User: The target is the Z-binding domain of human double-stranded RNA-specific adenosine deaminase.

Target sequence: FLDMAEIKEKICDYLFNVSDSSALNLAKNIGLTKARDINAVLIDMERQGDVYRQGTTPPIWHLTD

Starting nanobody, numbered sequentially: QVQLVESGGGLVQPGGSLRLSCAASGRIAIIIKYFPLAWFRQAPGQGLEAVATISSSGGSTYYADSVKGRFTISRDNSKNTLYLQMNSLRAEDTAVYYCAALSYSTGTATYWGQGTLVTVSS

In silico complex, binder last:
Amino acid sequence: FLDMAEIKEKICDYLFNVSDSSALNLAKNIGLTKARDINAVLIDMERQGDVYRQGTTPPIWHLTD
Amino acid sequence: QVQLVESGGGLVQPGGSLRLSCAASGRIAIIIKYFPLAWFRQAPGQGLEAVATISSSGGSTYYADSVKGRFTISRDNSKNTLYLQMNSLRAEDTAVYYCAALSYSTGTATYWGQGTLVTVSS
Repeated sequence: FLDMAEIKEKICDYLFNVSDSSALNLAKNIGLTKARDINAVLIDMERQGDVYRQGTTPPIWHLTD
Repeated sequence: QVQLVESGGGLVQPGGSLRLSCAASGRIAIIIKYFPLAWFRQAPGQGLEAVATISSSGGSTYYADSVKGRFTISRDNSKNTLYLQMNSLRAEDTAVYYCAALSYSTGTATYWGQGTLVTVSS
């Protein structure tokens, strides 16, 4: 399993430098072969106020601010 | 365009102390708390040397053997700021000091500051 801190860093780097993104696209571009942990990480970051999601099909994640 | 800014450098006598700061601002300040951070240094005519690193949470630190026991890296994620406390300074510590944000997977720097000069001389 990738460390949660490493996953958060990679999510931030992608959203900051590339684009807002679905969880599936993030998992693909971060290089996760097991995407089950990315949703838990995104939800934790959302609870911290660092990302937010828009839409449902699929939800698109954004950096806050 | 540079959103990491070092400060606290200057001239100090051997045996003295300095505290360096690195402040993140602008868009990088939004994300910096999720990155491991590091201090690098470059003496005149030398390559870059990694001085110290600190994990994103601050829970893990690493030091070069040349500075271990004399320098302390720390961070304050509420202020998006990285610190280096430099004690018992020696002439060989003279260098430009850079802060950087690292990639966990590669260990290489993704974002850099402009540097602050530290001169240790009598």

Reply: All structures and outcomes here are computed predictions, not experimental measurements.

User: Is predicted binding preserved, improved or reduced following S103D+S105R+T108R in the nanobody?

Reply: Reduced. Three small hydroxyl side chains in CDR3 become charged. Neither this variant nor the starting design has a reliable placement on the target, so contacts cannot explain the drop. The start remains the baseline.

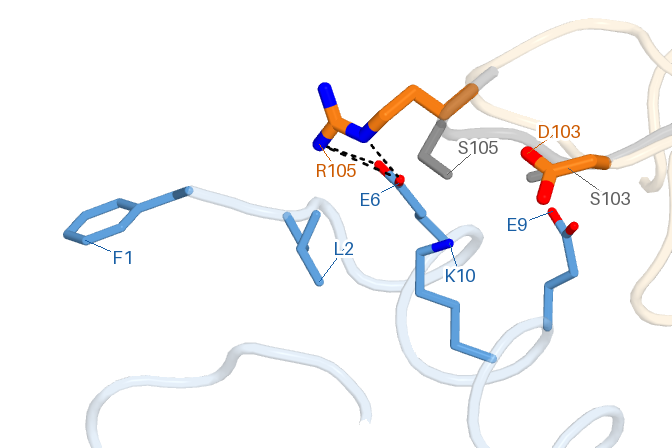
Binder mutations S103D and S105R with target Glu6, Glu9 and Lys10, showing old side chains in gray, new ones in orange and target residues in blue. Dashes in these pictures mark polar contacts in a single prediction; the discussion ignores those that don't recur across predictions.

User: Would you expect K33H+Y34E+S105Y to destabilise the complex?

Reply: Yes, it is likely destabilised. CDR1 loses a lysine and trades an aromatic ring for an acid, while CDR3 gains a ring. The binding geometry stays uncertain, and no single mutation can be blamed.

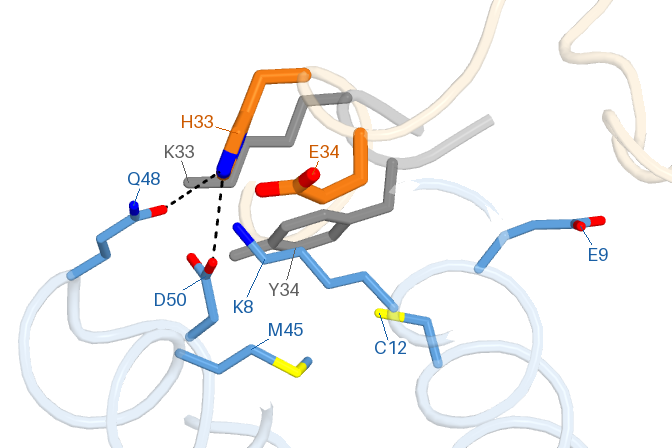
K33H and Y34E with target Lys8, Cys12, Met45 and Asp50.

User: Does S105R alone bring about stronger predicted binding than the baseline's?

Reply: No, predicted binding weakens slightly. A long, positive side chain in CDR3 is not enough to settle the nanobody into a definite position, so there are no contacts to interpret.

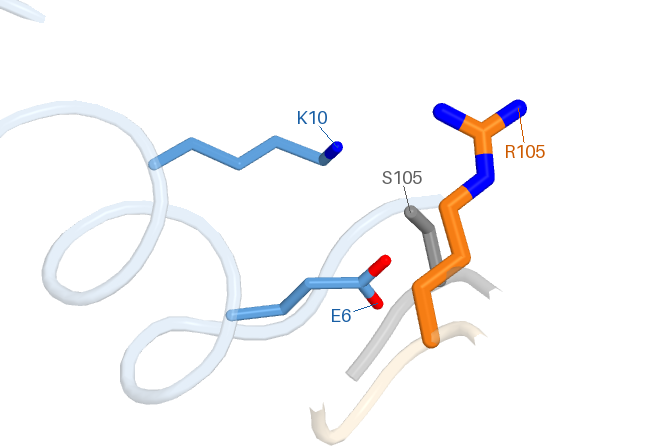
S105R with target Glu6 and Lys10.

User: Is R27W predicted to be deleterious to binding?

Reply: Yes, it is modelled as deleterious. A flexible, positive CDR1 side chain becomes a bulky aromatic one, but without a dependable structure the cause is unclear.

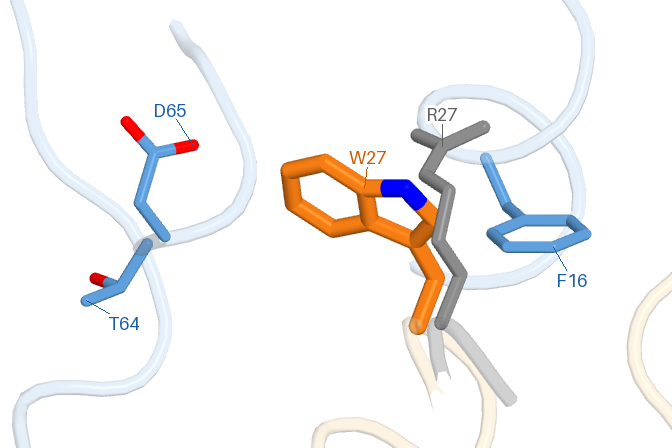
R27W with target Phe16, Thr64 and Asp65.

User: Is the S103D variant expected to hold onto the target as well as before?

Reply: No, it is expected to hold on less well. Its placement is unresolved. An added acid in CDR3 might be repelled by the target's acidic residues, though that is only an inference.

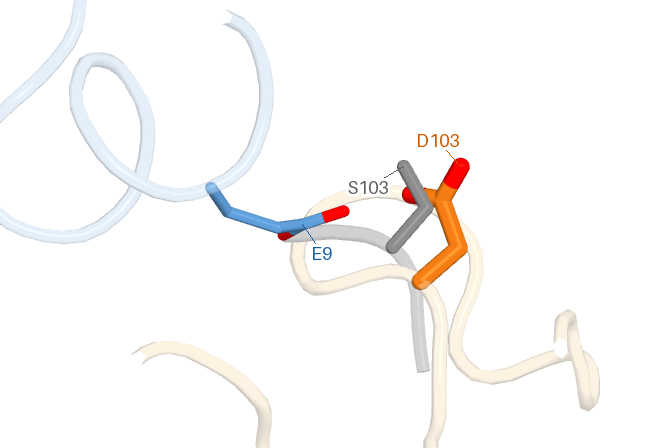
S103D with target Glu9.

User: Following S105Y, is modelled binding preserved, improved or reduced?

Reply: Preserved, in the prediction. Unlike the baseline, this variant adopts a defined position, with Tyr105 in CDR3 lying against target Asp13 and Tyr14 and making a backbone hydrogen bond to that aspartate. These contacts bring no clear advantage, so the mutation is not kept.

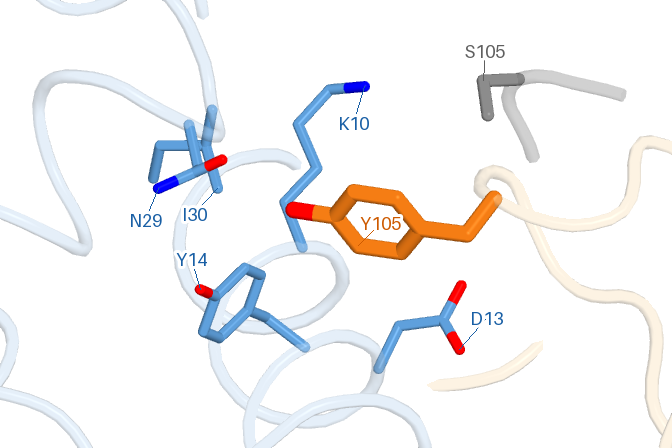
S105Y, with the old binder overlaid on the new pose, and target Lys10, Asp13 and Tyr14.

User: Would you expect Y111K to destabilise the complex?

Reply: No, predicted stability stays about the same. A CDR3 ring gives way to a flexible amine. Since neither design docks convincingly, this says little about the tyrosine's value in a formed interface.

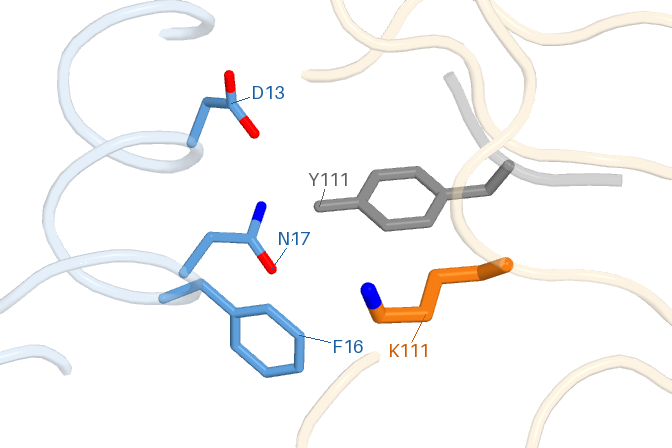
Y111K with target Asp13, Phe16 and Asn17.

User: Does R27Y+I30Y+I31F bring about stronger computed binding?

Reply: No, computed binding weakens. Three aromatic rings replace an arginine and two branched side chains in CDR1. No trustworthy contacts emerge to explain the result, and the baseline is still the starting design.

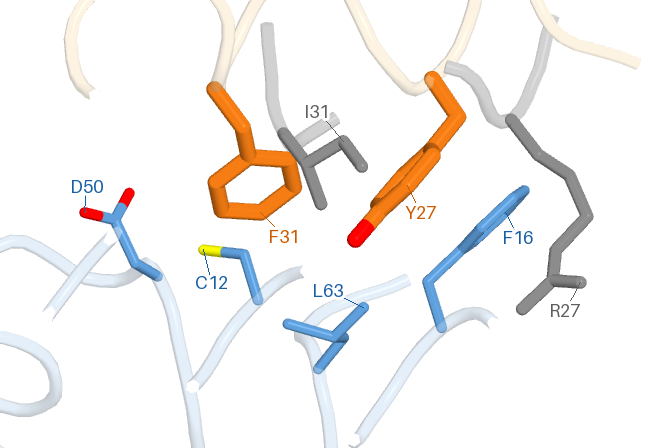
R27Y and I31F with target Cys12, Phe16, Asp50 and Leu63.

User: Is Y34M+S56V+S105Q deleterious to predicted binding?

Reply: Yes, it is predicted to be deleterious. CDR1 loses a phenol ring, CDR2 loses a hydroxyl and CDR3 gains an amide. The complex remains poorly defined, and the three effects cannot be separated.

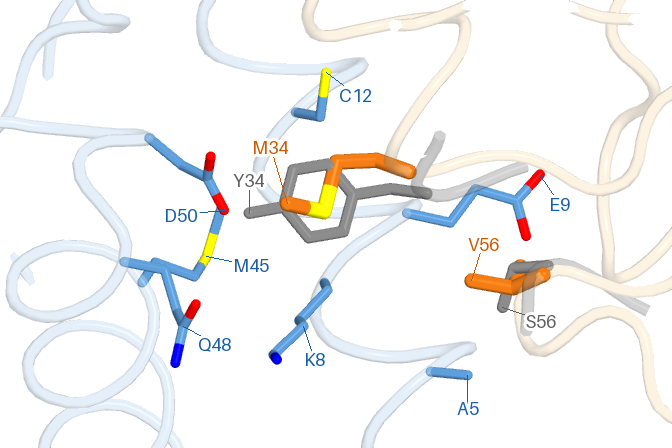
Y34M and S56V with target Ala5, Lys8, Met45 and Asp50.

User: Is the F35H variant expected to hold onto the target as well as before?

Reply: Yes, and it is predicted to hold on far better. With Phe35 in CDR1, the nanobody has no reliable placement. With His35 it does, and the new ring rests against target Glu9 and hydrogen-bonds to target Asp13.

Histidine keeps a flat ring but adds nitrogens that can donate a hydrogen bond, which phenylalanine cannot. That plausibly suits these two acids, about one turn apart on a target helix. This variant becomes the baseline.

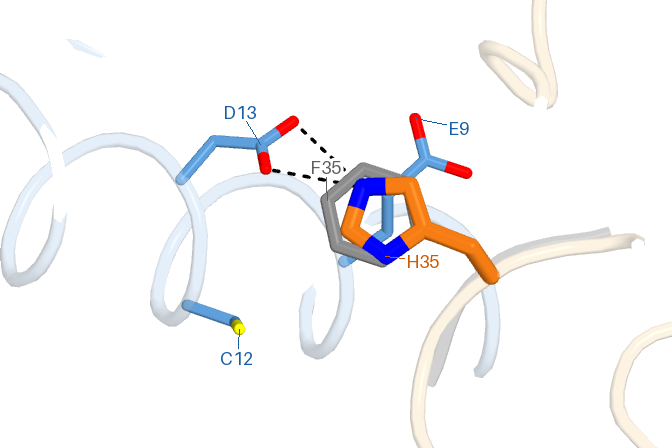
F35H with target Glu9, Cys12 and Asp13.

User: Is predicted binding preserved, improved or reduced on adding S56V?

Reply: Improved, according to the prediction. Ser56 in CDR2 only grazes target Ala5, and Val56 has no persistent target contact, so direct contacts do not explain the gain. Elsewhere, binder Ile30 now packs against target Thr64, which suggests an indirect effect.

The same mutation appears in the unfavorable Y34M+S56V+S105Q, so a combination can mislead about its parts, especially on a different background. S56V joins F35H in the baseline.

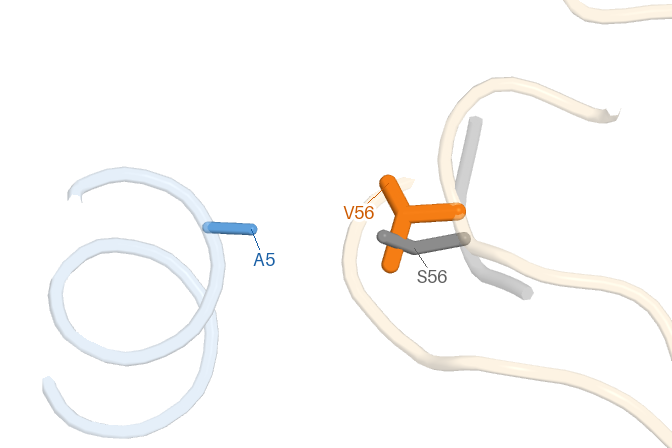
S56V with target Ala5.

User: Would you expect S105R to destabilise the complex on this baseline?

Reply: No, computed stability stays about the same. Ser105 in CDR3 just brushes target Glu6 and Lys10, whereas the longer, positive arginine lies against Glu6 and forms a salt bridge with it. Binder Tyr104 also gains packing on target Ala5.

However, binder Ile30, Ile31 and Tyr111 lose their packing on target Thr64, Cys12 and Phe16, respectively. The gains and losses may cancel, and the baseline is unchanged.

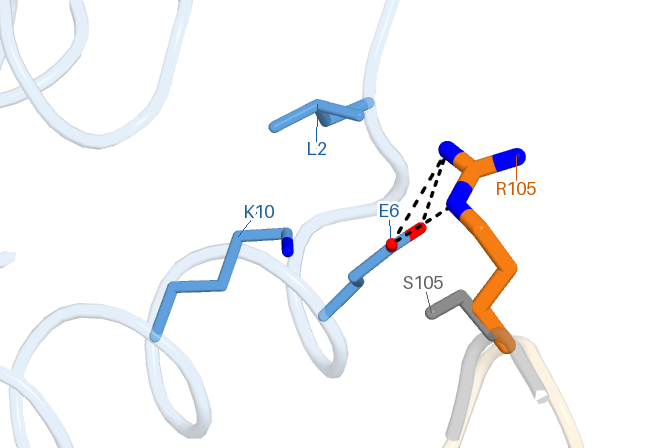
S105R with target Leu2, Glu6 and Lys10.

User: Does I32L+S105R+T110Q bring about stronger predicted binding than the baseline's?

Reply: No, predicted binding probably weakens. In CDR1, neither isoleucine nor leucine at position 32 steadily touches the target. In CDR3, Arg105 again pairs with target Glu6, Tyr104 meets target Ala5, and Gln110 skims target Glu9 and Asp13, where threonine has no lasting contact.

Binder Arg27 trades its salt bridge with target Asp65 for packing and no longer rests on target Leu63, while binder Ile30 loses target Thr64. These CDR1 losses may outweigh the CDR3 gains. The variant is not carried forward.

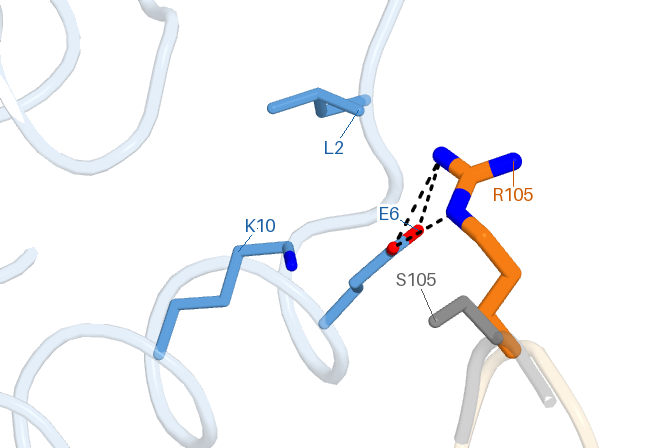
S105R, from I32L+S105R+T110Q, with target Leu2, Glu6 and Lys10.

User: Is I28M+S105R+T110Q deleterious to modelled binding?

Reply: No, it is predicted to be advantageous. Met28 in CDR1 packs against target Phe16, as isoleucine does. In CDR3, Arg105 replaces serine's glancing contacts with the salt bridge to target Glu6, Gln110 lightly touches target Glu9 and Asp13, and Tyr104 gains target Ala5. Binder Arg27 adds packing on target Asp65, this time without the accompanying losses.

Flexible methionine may fit against the target's ring in a way that lets both loops engage. But I28M is never tested alone, and the previous variant also differs by I32L, so the credit belongs to the combination. It becomes the baseline.

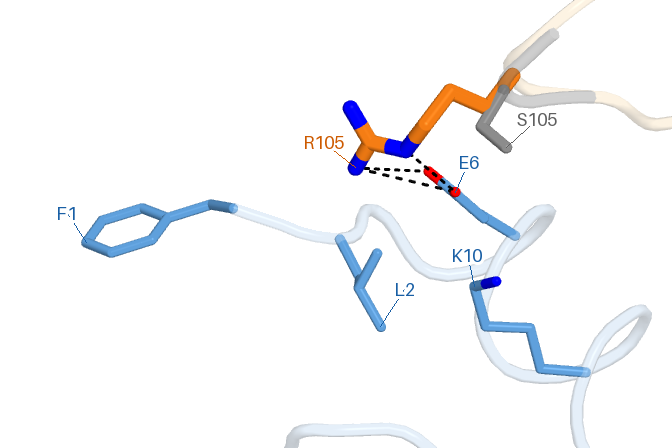
S105R, from I28M+S105R+T110Q, with target Phe1, Leu2, Glu6 and Lys10.

User: Which design is best overall?

Reply: The one carrying I28M+F35H+S56V+S105R+T110Q. It is predicted to bind far better than the start, with a confidently modelled interface.

Its sequence: QVQLVESGGGLVQPGGSLRLSCAASGRMAIIIKYHPLAWFRQAPGQGLEAVATISVSGGSTYYADSVKGRFTISRDNSKNTLYLQMNSLRAEDTAVYYCAALSYRTGTAQYWGQGTLVTVSS

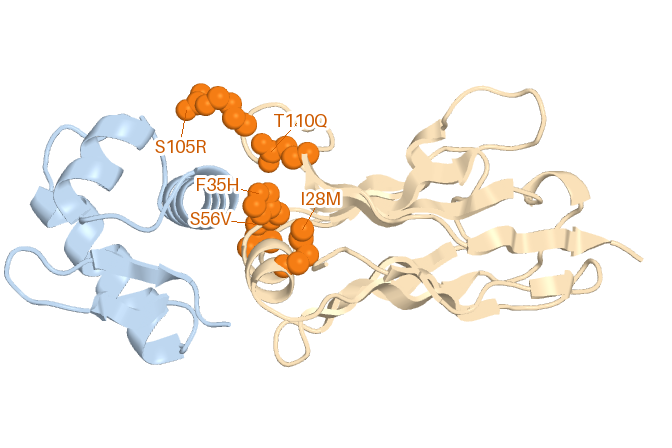
The whole final complex, with the target pale blue, the binder pale orange and side chains that differ from the start as orange spheres.

User: What does this target want from a binder?

Reply: The predictions favor hydrogen-bond donors and positive charges facing the target's acids, with nonpolar packing alongside. The clearest case is binder position 35, where histidine reaches target Asp13 and far outperforms phenylalanine.

Elsewhere in CDR1, hydrophobic Met28 and Ile31 cover target Phe16, and Ile30 lies against target Asp50 and Leu63. Binder Arg27 hydrogen-bonds to the backbone of target Leu15 and packs against target Phe16, Leu63 and Asp65. Target Asp50 takes a salt bridge from binder Lys33 and a hydrogen bond from binder Tyr34, which also contacts target Lys8, Cys12 and Met45.

In CDR3, tyrosines combine packing with hydrogen bonds: Tyr104 to target Asp3, and Tyr111 to target Asp13 and Asn17. Binder Arg105 pairs with target Glu6, but accompanies an improvement only when contacts elsewhere survive. In CDR2, valine is favored over serine at position 56, apparently indirectly.

The predictions disfavor tryptophan at binder position 27 and aspartate at 103, as well as the tested combinations that replace Tyr34 or load CDR1 with aromatics, although all those results come from the poorly placed starting design. They also suggest weighing any new salt bridge against the packing lost with it.